The target is the ERV/ALR sulfhydryl oxidase domain of R368, a probable FAD-linked sulfhydryl oxidase from Acanthamoeba polyphaga mimivirus.

Target sequence: GWTFSHAVALGYPINPTEEDKLRYYTFFNSYRYVLPCGKCRINYADHLNKYPLTDEVLSSRENLVKWTIDIHNVVNYYTGKKMLTYPEAIEAIEK

The starting binder, an 83-residue minibinder: NLTEEERDREVTVAAAEIRRANDEFERSVDARASEDVVMAREQAVLGLLSEFIKRFANNAKGRATFRALLSRLRRISRKHLAQ

The site on the target is mostly helical. It runs from acidic E18 and E19, through a largely hydrophobic patch around L22, Y25 and L58, to N29, R32 and Y33. Target A45, L48, N49, D55 and a loop containing P52 and L53 complete the main surface, which the binder meets with helices 2 and 3. All structures and outcomes here come from computation, and none has been measured.

## Variant 1

Problem: What does L70F, in helix 3, do to the starting binder?

Solution: Computed binding goes up sharply. Binder L70 only grazes target L22, whereas F70 rests against target K21, L22, Y25 and L58. The larger aromatic side chain probably fills a hydrophobic hollow that leucine leaves open. This variant becomes the working design.

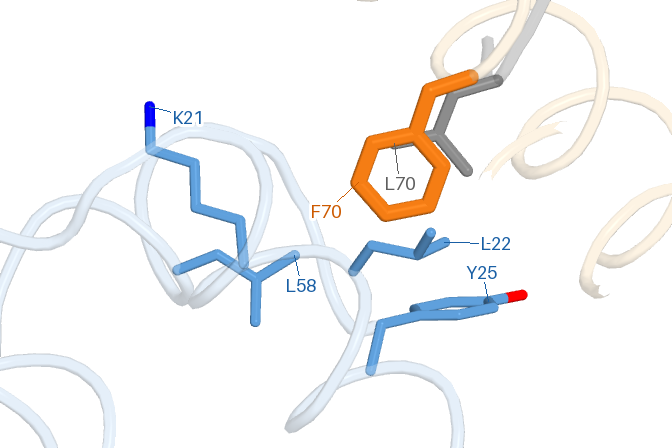
L70F beside target K21, L22, Y25 and L58, with the old side chain gray, the new one orange and target residues blue. These views use one predicted model apiece and draw its polar contacts as dashes; the text follows the consensus of the predictions, so the two can differ.

## Variant 2

Problem: How does R7Q+E42D, in helices 1 and 2, compare with the working design?

Solution: It is predicted to be neutral and is not kept. Binder position 7 has no lasting target contact with either side chain. The shorter D42 retains hydrogen bonds to target N29 and Y33 and packs against Y33, but loses the salt bridge to target R32.

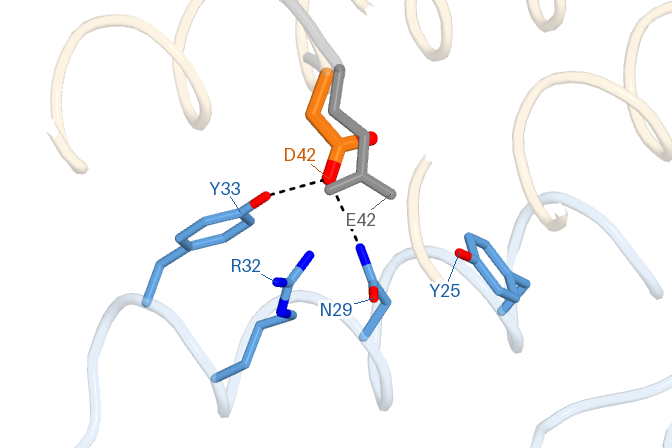
E42D with target Y25, N29, R32 and Y33.

## Variant 3

Problem: What follows from K54N+F70V, in helices 2 and 3?

Solution: The modelled interaction gets much weaker. Binder position 54 skims target E19 either way, but V70 trades the ring's broad packing for a light touch on target L22. Given variant 1, losing phenylalanine is the likely cause, though this pair does not isolate it.

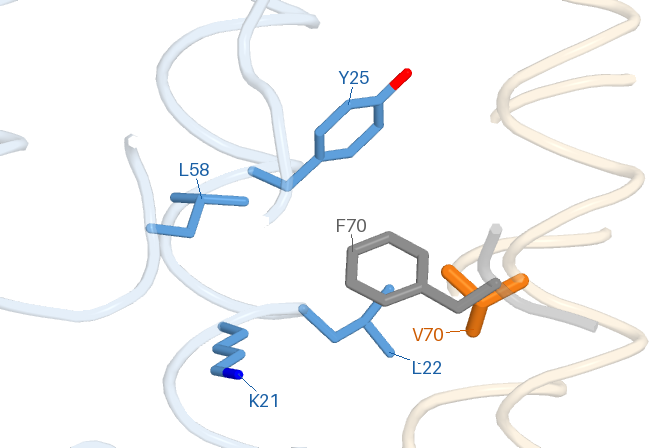
F70V with target K21, L22, Y25 and L58.

## Variant 4

Problem: How does the binder fare with R32G+L46F, in a loop and helix 2?

Solution: The predicted effect is negative. Binder position 32 has no stable target contact before or after. F46 adds target L22 and T26 to leucine's contact with Y25, while binder F70 loses target L58. The ring may crowd its neighbours, or glycine may loosen the loop.

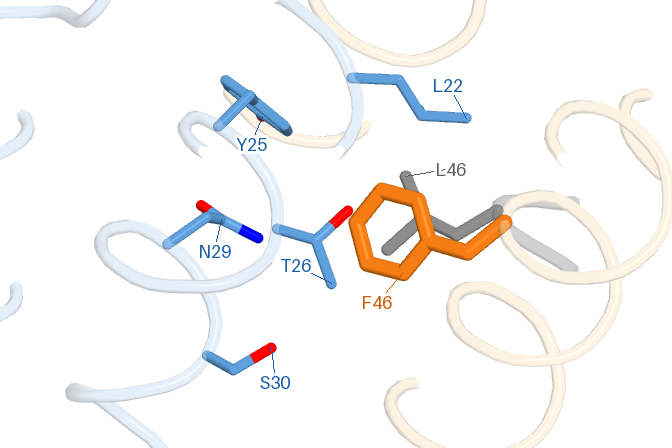
L46F with target L22, Y25, T26, N29 and S30.

## Variant 5

Problem: What is the effect of L49I+I53H, both in helix 2?

Solution: Computed binding goes down. I49 still meets target L22, but H53 keeps only E19 of the target E18 and E19 pair that isoleucine covers. Binder R67 also loses its salt bridge to target E18. Either substitution could be disturbing the fit at this acidic end.

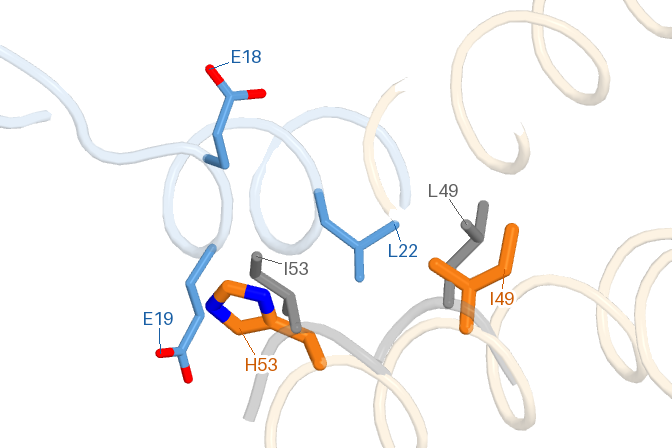
L49I+I53H with target E18, E19 and L22.

## Variant 6

Problem: Does H80N+L81D, near the end of helix 3, alter predicted binding?

Solution: The modelled interaction is about as strong as before. N80 gives up histidine's hydrogen bond to target R32. D81 loses leucine's packing against target L48 but forms a salt bridge with target R32, which may offset the losses.

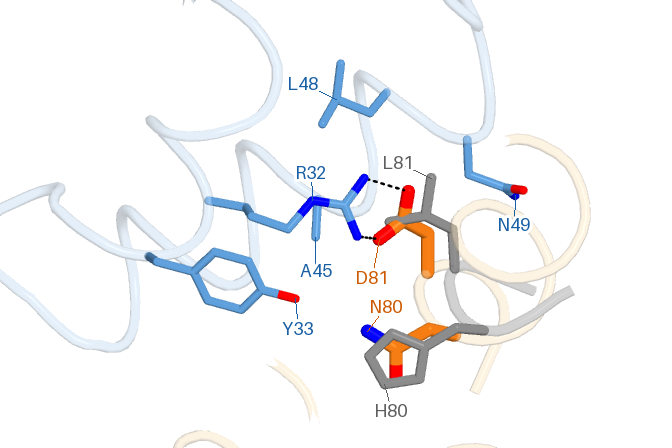
H80N+L81D with target R32, Y33, A45, L48 and N49.

## Variant 7

Problem: What happens with L49I+S77D, in helices 2 and 3?

Solution: The pair is predicted to be deleterious. I49 stays against target L22. D77 keeps serine's hydrogen bond to target Y25, adds one to N29 and pairs with target R32, but binder L46, R67 and R78 lose packing. L49I also appears in variant 5, making its branched shape a suspect, though it is never tested alone.

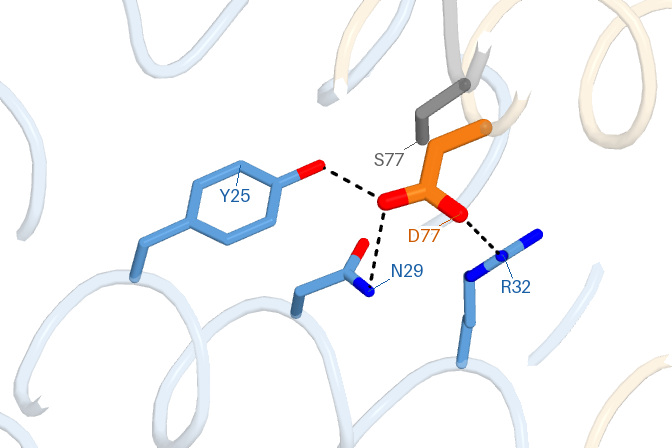
S77D with target Y25, N29 and R32.

## Variant 8

Problem: What does E42D do by itself?

Solution: Computed binding holds steady. As in variant 2, the hydrogen bonds to target N29 and Y33 survive while the salt bridge to target R32 goes, suggesting that this bridge is dispensable.

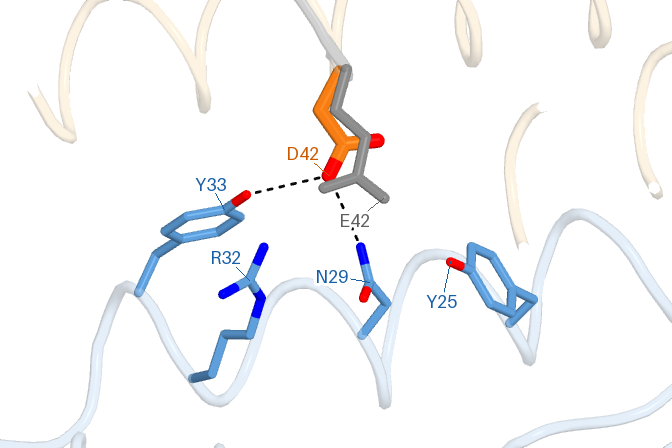
E42D with target Y25, N29, R32 and Y33.

## Variant 9

Problem: How does E35S+L46N, within helix 2, compare?

Solution: The predicted effect is neutral. Binder position 35 only brushes target Y33 in either form. N46 loses leucine's packing against target Y25, but binder E42 gains a hydrogen bond to that tyrosine, possibly compensating.

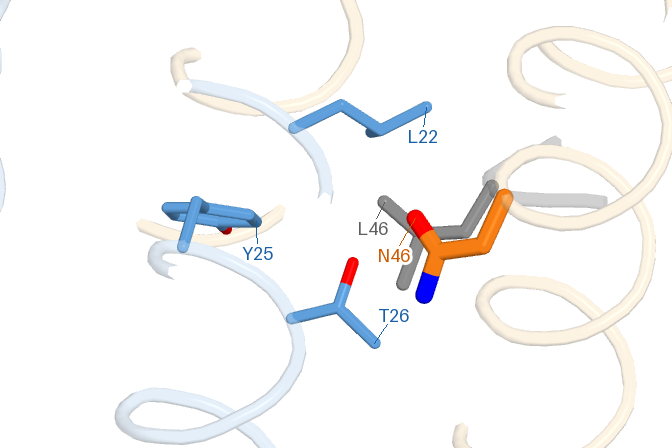
L46N with target L22, Y25 and T26.

## Variant 10

Problem: What comes of F66M+L81Y, both in helix 3?

Solution: Computed binding hardly moves. Flexible, hydrophobic M66 covers target E18 and L22 as phenylalanine does. Y81 loses leucine's contact with target A45 but gains a hydrogen bond to target N29.

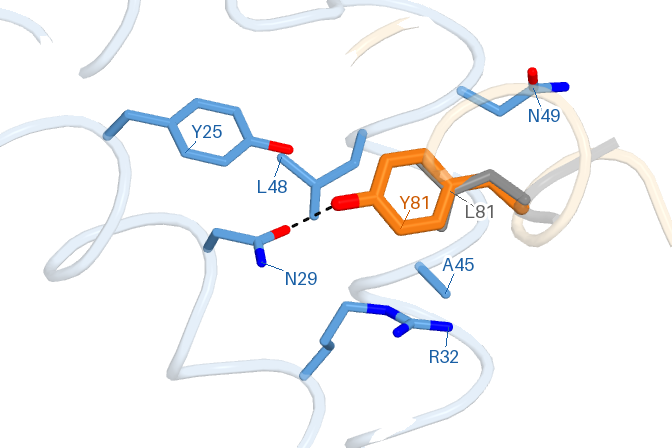
L81Y with target Y25, N29, R32, A45, L48 and N49.

## Variant 11

Problem: How does the design respond to K54Y+R67H, in helices 2 and 3?

Solution: The predicted effect is strongly negative. Binder position 54 remains marginal to target E19. H67 replaces arginine's packing and salt bridge with a hydrogen bond to the same target residue, E18, and binder F70 loses target K21 and L58. Removing a long, positive side chain plausibly matters, but K54Y may contribute.

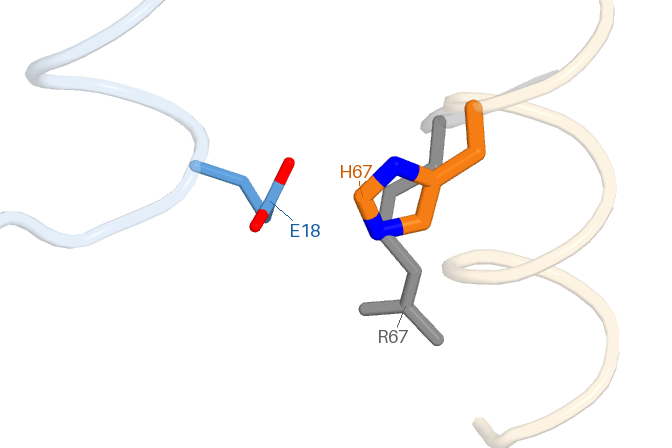
R67H with target E18.

## Variant 12

Problem: What results from E42D+R78Q, in helices 2 and 3?

Solution: The modelled interaction gets slightly stronger. D42 keeps its hydrogen bonds and exchanges the bridge to target R32 for packing against target Y33. Q78 lies against target P52 as arginine does. Since E42D alone is neutral, R78Q or the combination may be responsible, but the contacts do not show why. Both join L70F in the working design.

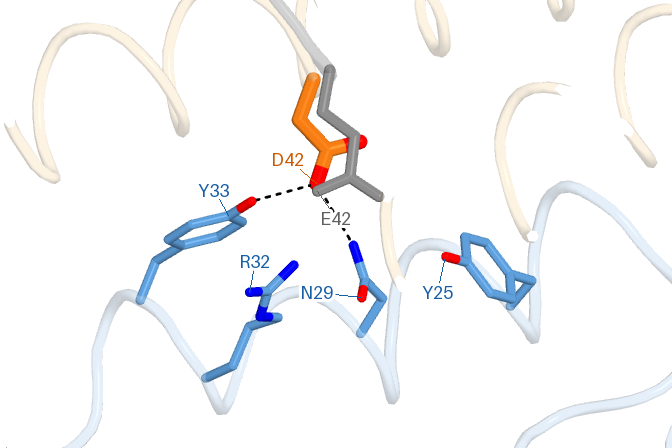
E42D with target Y25, N29, R32 and Y33.

## Variant 13

Problem: What does S28A, in helix 1, do to this working design?

Solution: Computed binding goes down steeply. Binder S28 has no persistent target contact, yet with alanine the binder cannot be placed reliably on the target. The contacts do not explain this result.

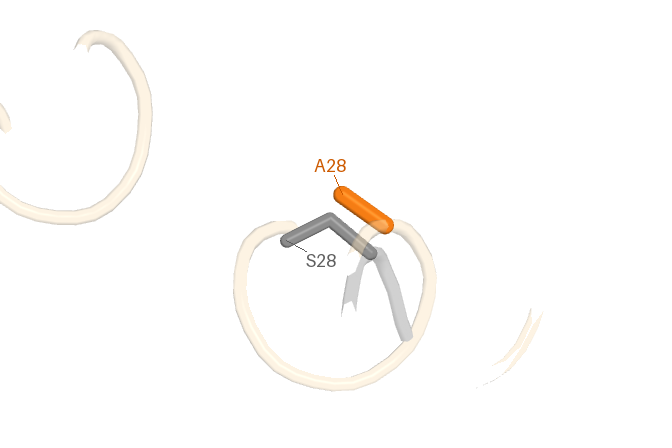
S28A, with the old binder laid onto the new pose and no target residue near enough to draw.

## Variant 14

Problem: Does Q43M, in helix 2, make a difference?

Solution: It is predicted to be neutral. Glutamine makes no regular target contact, whereas methionine reaches target S30 and Y33. This extra packing apparently adds little, and the substitution is not kept.

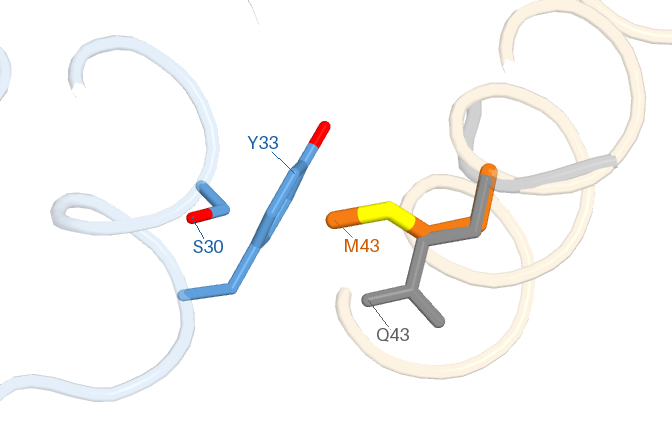
Q43M with target S30 and Y33.

## Variant 15

Problem: What about Q43M+S71R, which also alters helix 3?

Solution: Computed binding stays about level. M43 again meets target S30 and Y33. R71 forms a salt bridge with target D55, where serine has no steady partner, and binder R74 gains a hydrogen bond to the backbone of target L53. Despite these contacts, the working design is unchanged.

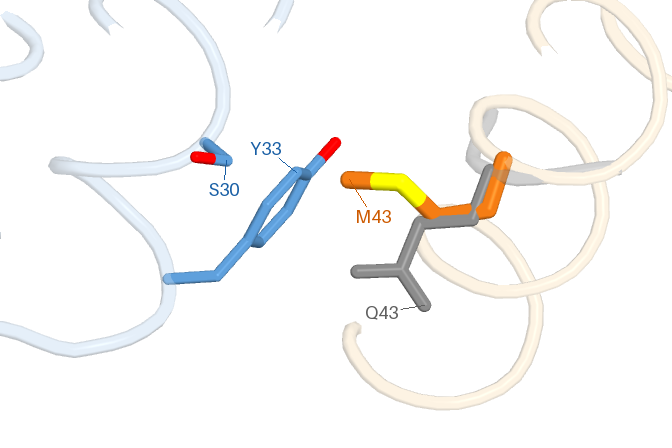
Q43M with target S30 and Y33.

## Variant 16

Problem: How does S77D+H80D, in helix 3, fare?

Solution: It is predicted to be highly deleterious. Binder S77 and H80 both hydrogen-bond to target R32 in the working design. With the aspartates, the binder sits differently: D77 scarcely reaches target R32 and R41, and D80 has no stable contact. Two negative charges a helical turn apart may repel each other, even with target arginines nearby.

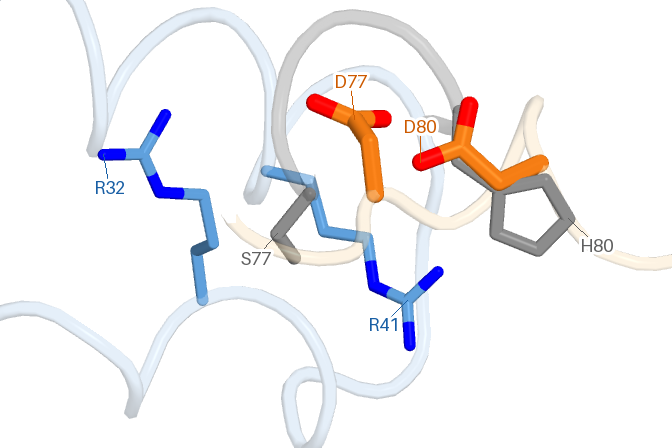
S77D+H80D with target R32 and R41, the old binder laid onto the new pose.

## Variant 17

Problem: What is the effect of K54R, in helix 2?

Solution: The modelled interaction is essentially unchanged. Arginine, like lysine, only grazes target E19, as might be expected of a charge-preserving substitution at the edge of the interface.

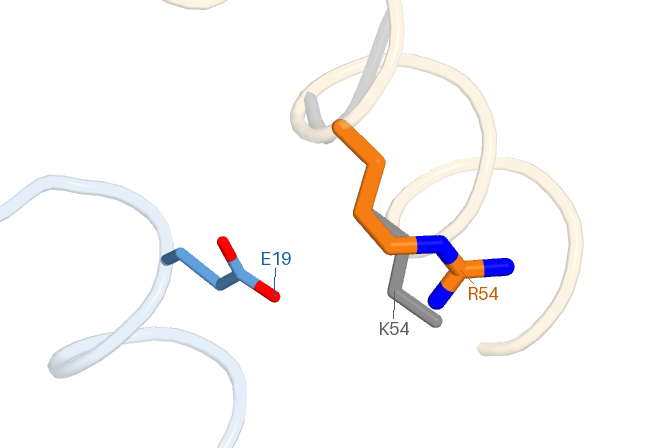
K54R with target E19.

## Variant 18

Problem: What does L81Y do on its own?

Solution: The modelled interaction gets weaker. Y81 keeps leucine's packing partners and adds a hydrogen bond to target N29, while binder S77 switches its hydrogen bond from target R32 to Y25. These contacts offer no clear explanation. Variant 10 tolerates L81Y alongside F66M in an earlier working design, so the cost may depend on context.

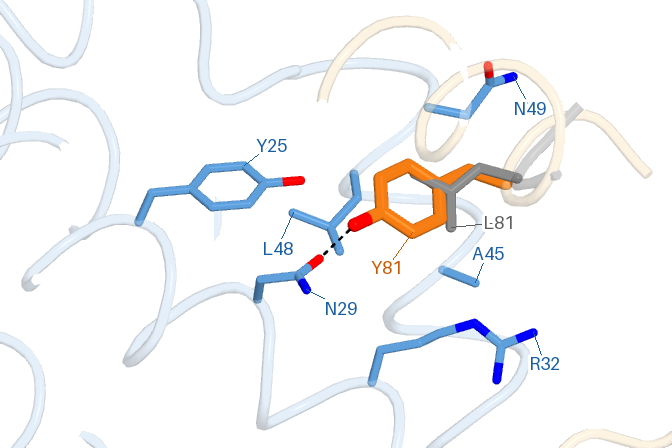
L81Y with target Y25, N29, R32, A45, L48 and N49.

## Variant 19

Problem: What happens with S71R+L73V, both in helix 3?

Solution: Computed binding goes up. R71 gains a salt bridge to target D55, and V73 drops leucine's faint contact with target Y25. Binder R74 bonds to the backbone of target L53, and binder D42 pairs with target R32. Neutral variant 15 gains these bonds too, so the smaller valine may help the helix settle, though neither substitution is isolated. Both are carried forward.

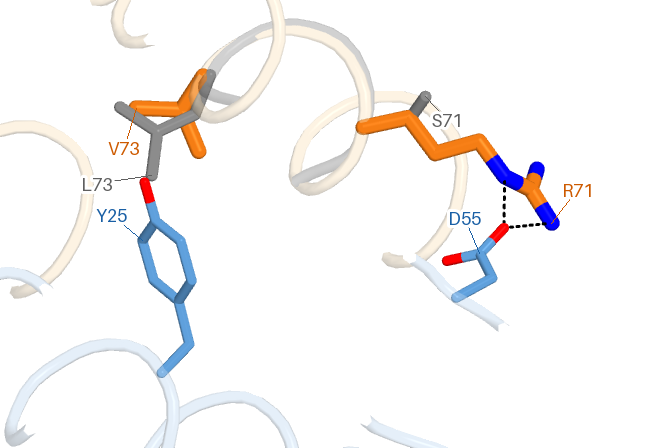
S71R+L73V with target Y25 and D55.

## The resulting design

The best design overall is variant 19, carrying E42D+L70F+S71R+L73V+R78Q. Its computed binding is far stronger than that of the starting binder, and its interface is predicted with confidence.

Final sequence: NLTEEERDREVTVAAAEIRRANDEFERSVDARASEDVVMARDQAVLGLLSEFIKRFANNAKGRATFRALFRRVRRISQKHLAQ

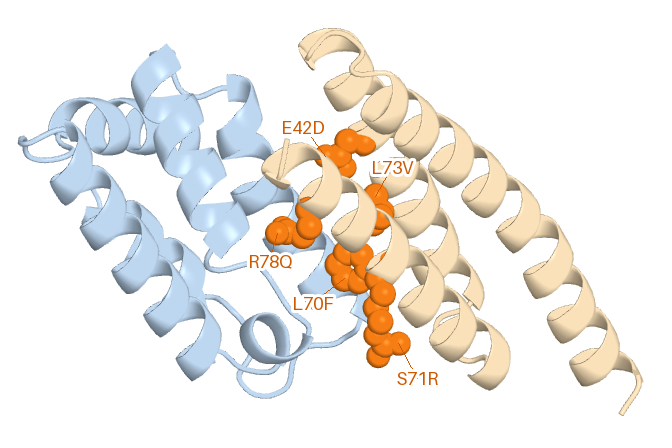
The whole final complex, with the target pale blue, the binder pale orange and side chains that differ from the start as orange spheres.

## What this target wants

The predictions most clearly favor phenylalanine at binder position 70, against target K21, L22, Y25 and L58. Hydrophobic binder residues L46, L49, I53 and F66 extend this core, although N46 and M66 are tolerated in the pairs tested.

Around the core, the favored design matches the target's polar groups. Binder R67 pairs with target E18, and binder R71 and R74 with target D55. Either acidic residue at binder position 42 hydrogen-bonds to target N29 and Y33. Binder S77 and H80 hydrogen-bond to target R32, beside the packing of binder L81. Valine at binder position 73 and glutamine at 78 are favored in the combinations tested.

The predictions argue against a smaller side chain at binder position 70, S28A, and L81Y alone. Paired substitutions also suggest caution with R67H, L46F, L49I, I53H and S77D, especially S77D+H80D. Added contacts alone do not reliably raise computed binding, so the predictions favor filling the hydrophobic patch while preserving the polar partners around it.